# Replacements in an antibody Fv against ribosomal protein bL28

The target is large ribosomal subunit protein bL28 from Bradyrhizobium diazoefficiens: MSRRCELTAKGPLVGHKVSHSNIKTKRRFLPNLVNVTFISEALERNVRLRVSTNAVKSVDHNGGLDAFLLKASADALSPRALELKRAIQKKVGVTAPVKKAS

The starting binder is an antibody Fv: VH: EVQLVESGGGLVQPGRSLRLSCTASGFSFGPSIFSWVRQAPGKGLEWVAEIEKKDGIIHTEYAESVKGRFTISRDDSKSIVYLQMNSLRTEDTALYYCTRIVYYTSPLYNSTNYPMDVWGKGTTVTVSS VL: DIQMTQSPSSVSASVGDRVTITCRASQSINNGLNWYQQKPGKAPKLLIYAAKWSRSGVPSRFSGSGSGTDFTLTISSLQPEDFASYFCQQGRSLPWTFGGGTKVEME

Predicted starting complex, target first:
């Protein structure tokens, strides 16, 4: 079952959008998942992940897969992403604490 | 350590042939895309050729300026990329770099990008009478 | 083929200056634009990929921006080691093509 985002920690897989006033069609609350090939500089390879569209936007905002994973807290990451974060940290010599104290 | 090391450059007369080699180390060779990029003295950069192995099939592409004269190939067992250069011309005179290409693709924004993230130091080819 | 027009071809600048280099693609390449630095006698080095993503180890004074056809590399405060040539490259579709380069030299 690979309906989960491989970057961000799952929220409720079933939920309702907050809709107060409009004509509402009940939406299926499956994540909009797309297959993305990222570059990991630290791992020296392409990394193909099935991710939510929101996760793709977050990676873009942070300037790439490695920057995103290094900045993100472990609680916000999926198990797959946490493995990637740990591997990247090992390659660049950064432990679980934030690289900069500030 | 990730490295690309070129060899095989030299001085040759027009119409002759040379074969360049690029030895790769420190990363997985098989899934990697490799290219040759050349730089004439005091000039900019020109992509020459690339080679990819995808689903067991070798794919090659060539710049129009070298098509029919140059052949890129790879020996995965030795982690070597070759550029066979036939019918050399004076305008082929350049420093030839081996590069690795990595890629980002996403359907979300119809994004596609193939940067060259590793470069060798190059090998010089001089074609002169 | 996608032509890359890079400007200026050269710029004279001093340490501490803001330097801006532009690159224009002949058709949309979305974010498929890469920037390389080449110091004299050395191979090019990838600085920025996908228009704005810095490589690991690239100083924060380097930033890229743009999308579609118009792209910019900015060095916010030029340092002595930044005197070099800079090239853009479109990486969206074959054949891969480079801009003509910008030489950043000491005034």
């Amino acid at each position: 079952m690979s309906r989960r985002c491989e970057l961000t920690a799952k929220g409720p897989l079933v939920g309702h959008k907050v809709s107060h006033s409009n004509i509402k069609t009940k939406r299926r609350f499956l994540p909009n998942l797309v297959n993305v090939t990222f570059i990991s500089e630290a791992l020296e390879r392409n990394v193909r992940l099935r991710v939510s569209t929101n996760a793709v936007k977050s990676v873009d905002h942070n300037g790439g897969l490695d920057a995103f994973l290094l900045k993100a807290s472990a609680d916000a990451l999926s198990p797959r992403a946490l493995e990637l974060k740990r591997a990247i940290q090992k390659k660049v010599g950064v432990t679980a604490p934030v690289k900069k104290a500030s | 350590e990730v490295q690309l090391v070129e060899s095989g450059g030299g001085l040759v007369q027009p119409g002759r042939s040379l074969r360049l080699s690029c030895t790769a180390s420190g990363f997985s060779f098989g899934p990697s895309i490799f290219s040759w990029v050349r730089q004439a003295p005091g000039k900019g950069l020109e992509w020459v050729a690339e080679i990819e192995k995808k689903d067991g099939i070798i794919h090659t592409e060539y710049a129009e300026s070298v098509k029919g004269r140059f052949t890129i190939s790879r020996d995965d067992s030795k982690s070597i990329v070759y550029l066979q250069m036939n019918s050399l011309r004076t305008e082929d005179t350049a420093l030839y770099y081996c590069t690795r290409i990595v890629y980002y693709t996403s359907p979300l924004y119809n994004s596609t990008n193939y940067p060259m993230d590793v470069w060798g130091k190059g090998t010089t080819v001089t074609v002169s009478s | 083929d996608i032509q890359m027009t890079q400007s200026p071809s050269s710029v004279s600048a001093s340490v501490g200056d803001r330097v801006t280099i532009t690159c224009r693609a002949s058709q949309s390449i979305n974010n498929g634009l890469n920037w390389y630095q080449q110091k004299p006698g050395k191979a090019p080095k990838l600085l920025i990929y996908a228009a704005k993503w810095s490589r690991s180890g690239v100083p924060s004074r380097f930033s890229g921006s743009g999308s579609g056809t118009d792209f910019t590399l900015t060095i916010s405060s030029l340092q002595p080691e930044d005197f070099a040539s800079y090239f853009c490259q479109q990486g969206r579709s074959l054949p891969w093509t480079f801009g003509g380069g910008t030489k950043v030299e000491m005034e």

Binder residues carry H: for the heavy chain or L: for the light chain, and target residues have no prefix. Numbering is sequential along each chain. All structures and binding effects here are predictions, and experiments might show otherwise.

The site includes strand residues N35 to I39 and E44 to N46, a helix face from T53 to D60, and loop residues E41, G63 and G64. At the start, CDR-H3 lies along the strands and reaches the helix, while CDR-L2 meets E41, D60 and the glycines.

## Step 1: H:P107->Y, H:Y109->W, H:P115->W, L:W53->E

With these replacements in place, the target is predicted to be engaged far worse than by the start, which remains the running best.

Originally H:P107 rests against V34, H:Y109 grazes K57, H:P115 meets I39, and L:W53 covers D60, G63 and G64. The variant cannot be placed reliably. A glutamate near D60 may be repelled, but no replacement can be blamed alone.

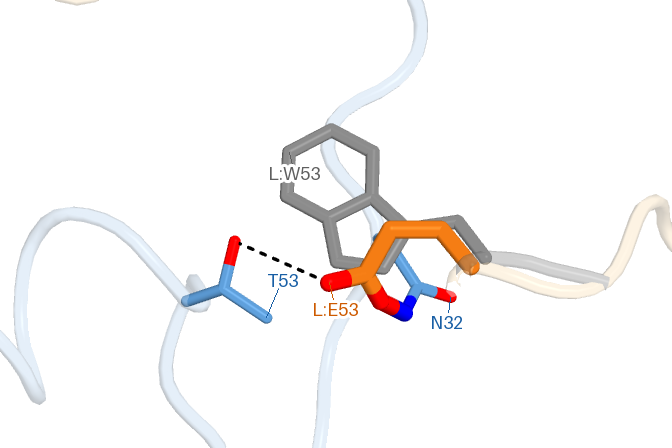
L:W53->E with target N32 and T53, the old binder laid onto the new pose (old side chain gray, new orange, target blue). These views use one predicted model apiece and draw its polar contacts as dashes; some don't hold up in repeat predictions, and the text doesn't count them.

## Step 2: H:V102->L, H:Y104->L, H:P115->L, H:D117->T

These replacements modify the binder, and its predicted affinity rises sharply. This becomes the running best.

H:L102 keeps valine's contact with I39 and extends to R45 and N46. H:L104 trades tyrosine's V36 and F38 contacts for I39, which H:L115 touches as proline did. H:T117 removes a negative charge beside E44, and H:R100 gains a hydrogen bond to the E44 backbone. Better burial of I39 and less repulsion are both plausible causes.

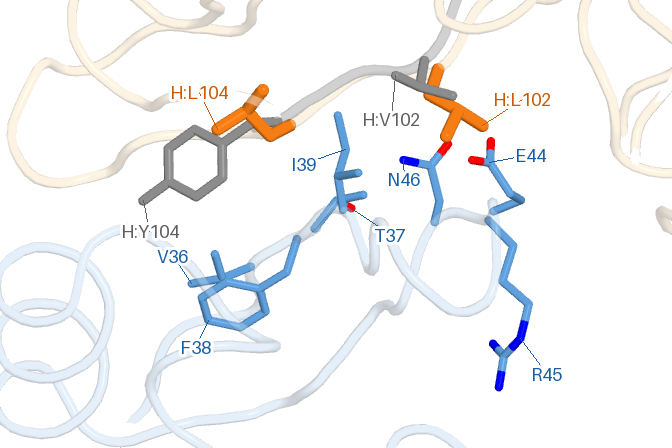
H:Y104->L and H:V102->L with target V36 to I39 and E44 to N46.

## Step 3: L:R55->Y

The predicted effect of L:R55->Y is a probable wash, and the running best stays.

Arginine forms salt bridges with E41 and E44. Tyrosine still lies against E41 and hydrogen-bonds to E44, which may make up for the lost charge.

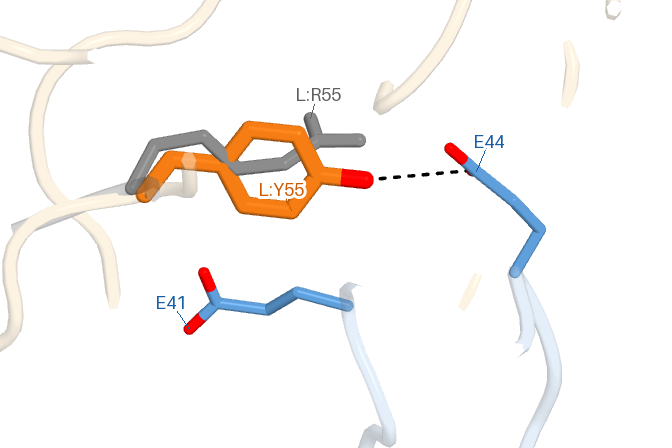
L:R55->Y with target E41 and E44.

## Step 4: L:S56->R

Following L:S56->R, the complex is modelled as about equally stable, so serine stays.

The hydrogen bond to E41 comes from the binder's backbone and survives the replacement. Arginine adds a hydrogen bond to T95, perhaps offset by the loss of the salt bridge between H:R100 and E44.

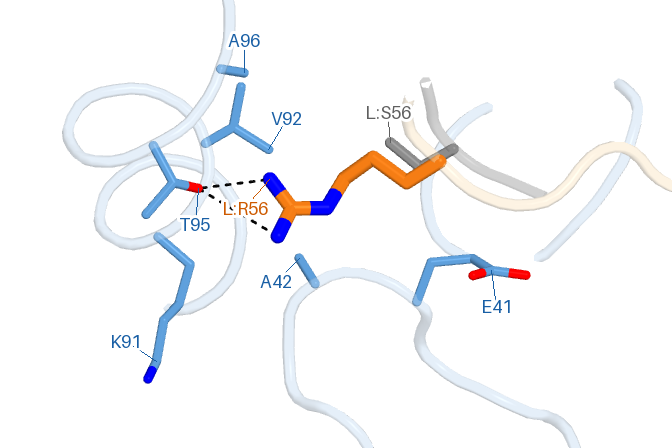
L:S56->R with target residues including E41 and T95.

## Step 5: H:L102->S

The H:L102->S variant is predicted to bind far worse, and leucine is retained.

Leucine sits against I39, R45 and N46, whereas serine yields no dependable binding geometry. A small polar side chain probably cannot provide the nonpolar cover this patch needs.

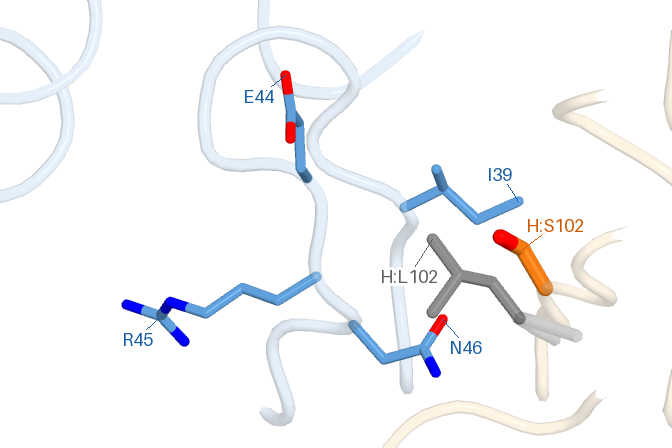
H:L102->S with target I39, E44, R45 and N46.

## Step 6: H:Y103->F, H:L104->S, H:P107->Y, H:T112->S

With this set included, the binder is expected to track the running best closely. None of it is carried forward.

H:F103 preserves the contacts with T37 and N46, and H:S104 still touches I39. H:Y107 exchanges V36 for T53, while H:112 makes no lasting contact either way. Serine seems better tolerated at H:104 than at H:102, though the other replacements could mask a cost.

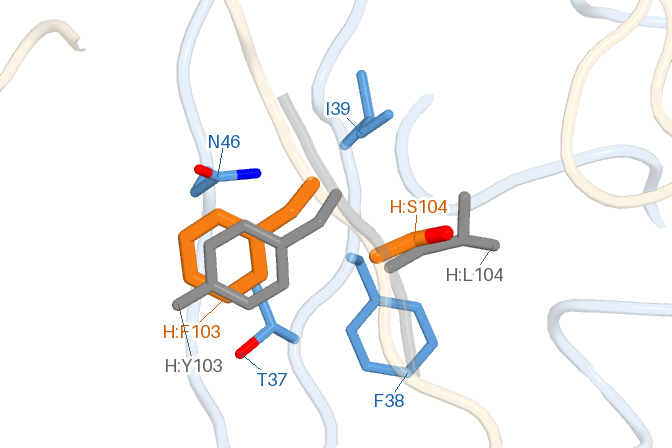
H:Y103->F and H:L104->S with target T37, F38, I39 and N46.

## Step 7: H:L104->F, H:T105->F, L:Y49->N, L:R55->N

With these replacements in place, modelled engagement is far worse than for the running best, which stands.

The binder docks differently. H:F104 moves from I39 to G64, and H:F105 pairs its backbone with G63 instead of T37. Framework residue L:49 loses its hydrogen bond to E41, and L:55 loses its salt bridges. The bulky rings, the weakened hold on E41, or both may drive the shift.

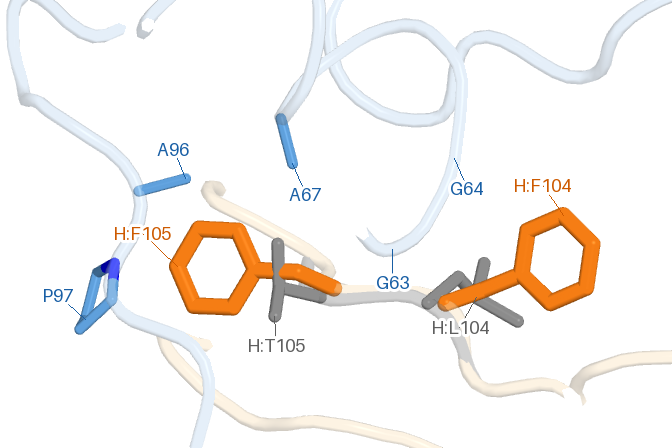
H:T105->F and H:L104->F with target G63, G64, A67, A96 and P97, the old binder laid onto the new pose.

## Step 8: H:T105->I

H:T105->I modifies the binder, and its predicted affinity rises. Isoleucine joins the running best.

Threonine's side-chain hydrogen bond to the T37 backbone disappears, but the backbone-to-backbone bond remains. H:L104 gains contact with F38, and H:L108 with T53. Isoleucine keeps the beta branching that suits an extended chain, and its larger nonpolar surface may seat the loop better.

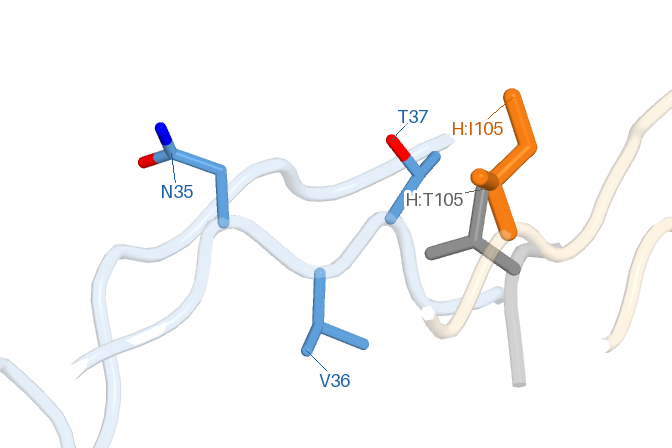
H:T105->I with target N35, V36 and T37.

## Step 9: H:Y103->F

The computed verdict on H:Y103->F is a probable wash, so tyrosine stays.

Both rings lie against T37 and N46, and both residues hydrogen-bond to N46 through their backbone. The hydroxyl appears dispensable.

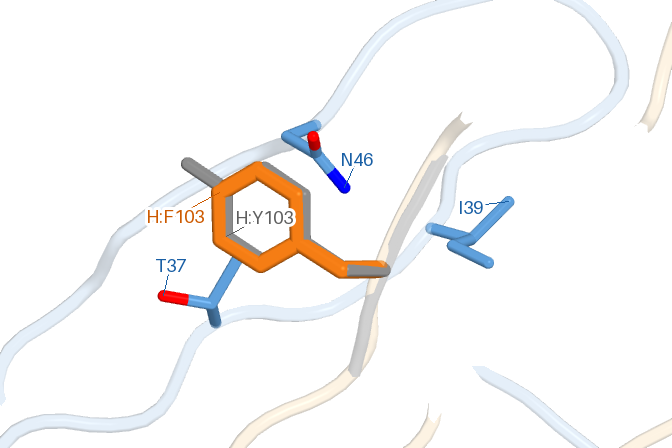
H:Y103->F with target T37, I39 and N46.

## Step 10: L:W53->R, L:S54->L

Following these replacements, the complex is predicted to be slightly more stable. Both enter the running best.

Like tryptophan, L:R53 covers G63 and G64, but it also forms a salt bridge with D60. L:54 only grazes E41 before and after, and H:I105 now rests against T37. The charge pair is the likelier contributor, although it is not tested alone.

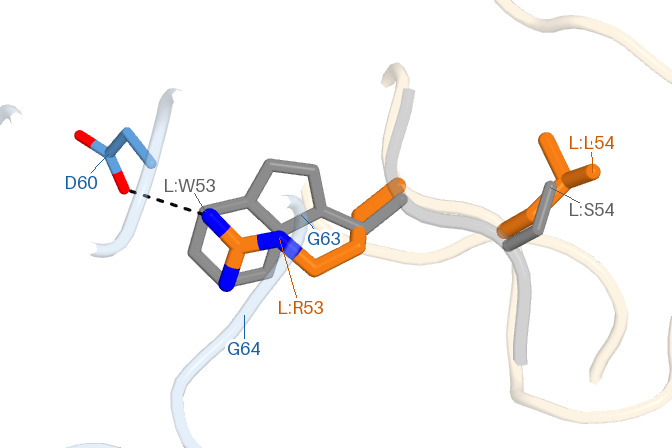
L:W53->R and L:S54->L with target D60, G63 and G64.

## Step 11: H:L104->A, H:I105->T, H:Y109->F, L:R53->T

This variant is predicted to bind worse, leaving the running best unchanged.

H:A104 keeps I39 but loses F38, and H:T105 exchanges packing against T37 for a hydrogen bond. H:F109 loses tyrosine's hydrogen bond to D60, while L:T53 loses the salt bridge to it. H:L108 also releases T53, V56 and K57, suggesting a looser hold on the helix.

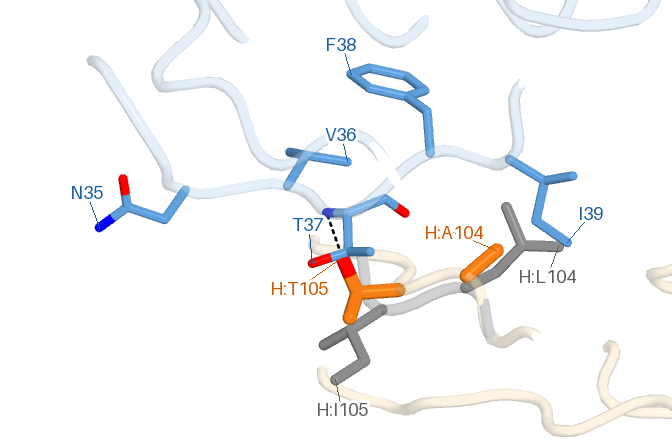
H:I105->T and H:L104->A with target N35 to I39.

## Step 12: H:I105->T, L:R53->T

With this pair included, the binder is expected to underperform the running best, so neither is kept.

Packing against T37, the D60 salt bridge and the helix contacts of H:L108 are again lost, now with H:104 and H:109 untouched. Step 8 suggests that H:T105 bears some of the cost, while the share of L:T53 is unresolved.

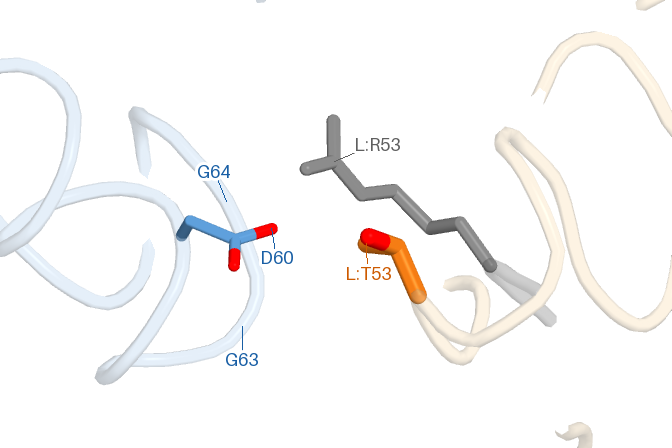
L:R53->T with target D60, G63 and G64.

## Step 13: H:Y103->H, H:I105->L

With these replacements in place, the target is predicted to be engaged far worse than by the running best, which is retained.

The old residues make backbone hydrogen bonds to N46 and T37, but the variant has no trustworthy placement. Histidine is more polar than the rings tolerated at H:103, and leucine lacks beta branching. Either could unsettle the pairing with the target's strands.

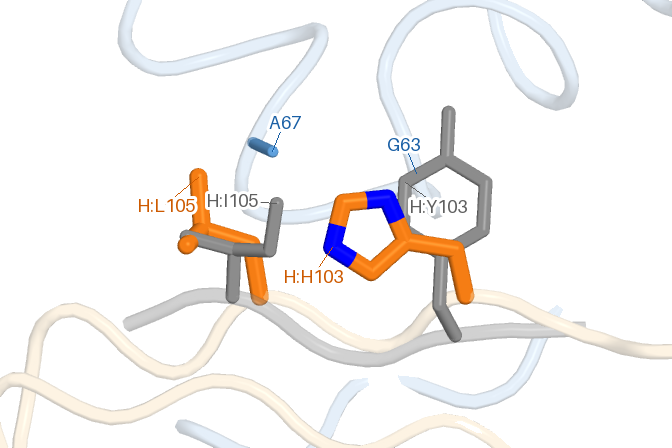
H:Y103->H and H:I105->L with target G63 and A67, the old binder laid onto the new pose.

## Step 14: H:R100->Y, H:L102->K, H:L115->W, L:R53->D

These replacements modify the binder, and its predicted affinity falls steeply. None is kept.

The arginines pair with E44 and D60, and the leucines flank I39. The new geometry is too uncertain to read. Lost salt bridges, an acid near D60, and charge or bulk beside I39 are all possible causes.

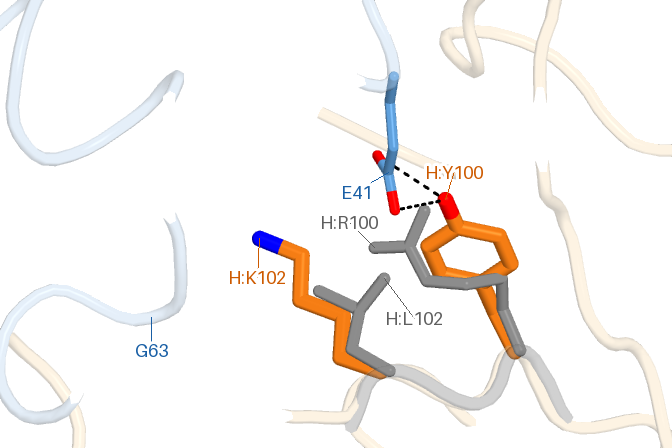
H:L102->K and H:R100->Y with target E41 and G63, the old binder laid onto the new pose.

## Step 15: H:L104->A, H:I105->T, L:G32->A, L:R53->T

The predicted effect of this set is a probable impairment, and the running best holds.

Contact with F38, packing against T37 and the D60 salt bridge disappear. L:32, in CDR-L1, makes no consistent contact as glycine or alanine. The pair shared with step 12 could account for the decline.

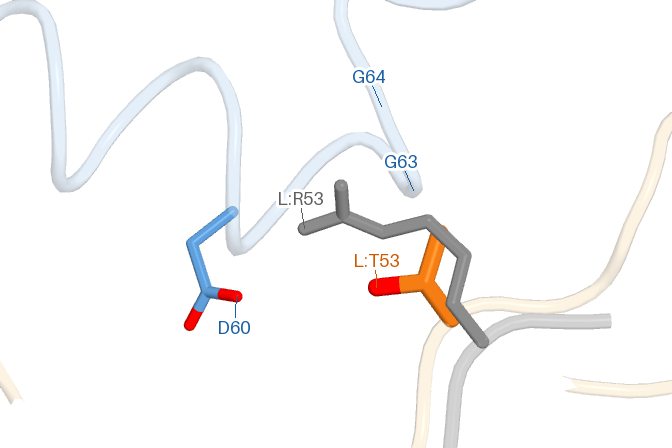
L:R53->T with target D60, G63 and G64.

## Step 16: H:R100->H, H:I105->L, L:Y49->V, L:R55->N

Following these replacements, the complex is modelled as far less stable, and all are set aside.

Beforehand, H:R100 pairs with E44, H:I105 with T37, and L:Y49 hydrogen-bonds to E41, which L:R55 only brushes. No reliable arrangement emerges afterward. Mostly neutral histidine and nonpolar valine probably suit these acids poorly, and leucine at H:105 is again a suspect.

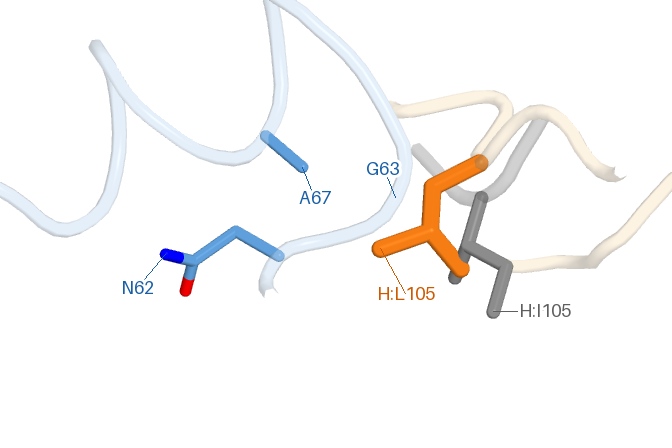
H:I105->L with target N62, G63 and A67, the old binder laid onto the new pose.

## The resulting design and what bL28 wants

The overall best combines steps 2, 8 and 10 and is predicted, with a confidently modelled interface, to bind far better than the start: VH: EVQLVESGGGLVQPGRSLRLSCTASGFSFGPSIFSWVRQAPGKGLEWVAEIEKKDGIIHTEYAESVKGRFTISRDDSKSIVYLQMNSLRTEDTALYYCTRILYLISPLYNSTNYLMTVWGKGTTVTVSS VL: DIQMTQSPSSVSASVGDRVTITCRASQSINNGLNWYQQKPGKAPKLLIYAAKRLRSGVPSRFSGSGSGTDFTLTISSLQPEDFASYFCQQGRSLPWTFGGGTKVEME

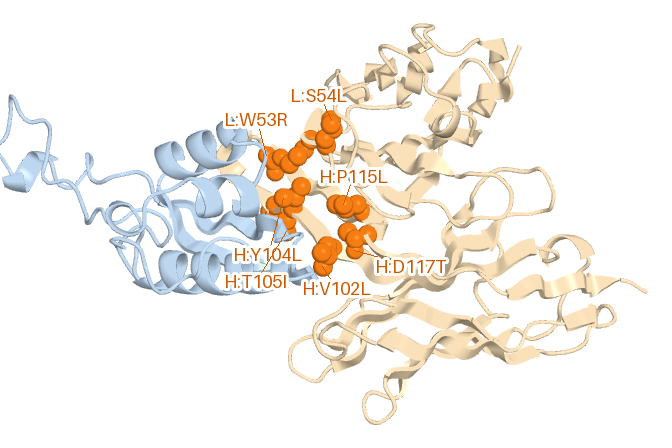
The whole final complex, target pale blue and binder pale orange, with side chains that differ from the start as orange spheres.

The predictions favor a nonpolar CDR-H3 surface around I39, supplied by H:L102, H:L104 and H:L115. The evidence is clearest for H:L102, while H:104 seems more forgiving. Along the strands, they favor tyrosine or phenylalanine at H:103 and isoleucine at H:105, with backbone hydrogen bonds to N46 and T37. H:L108 covers the helix.

Around this core, the favored designs give the target's acids positive or hydrogen-bonding partners: H:R100 for E44, L:Y49 and the L:S56 backbone for E41, and L:R53 and H:Y109 for D60.

The predictions argue most directly against serine at H:102 and, less strongly, threonine at H:105. On the weaker evidence of combined replacements, they also disfavor acids facing E44 or D60, lysine at H:102, tryptophan at H:115, and leucine or phenylalanine at H:105.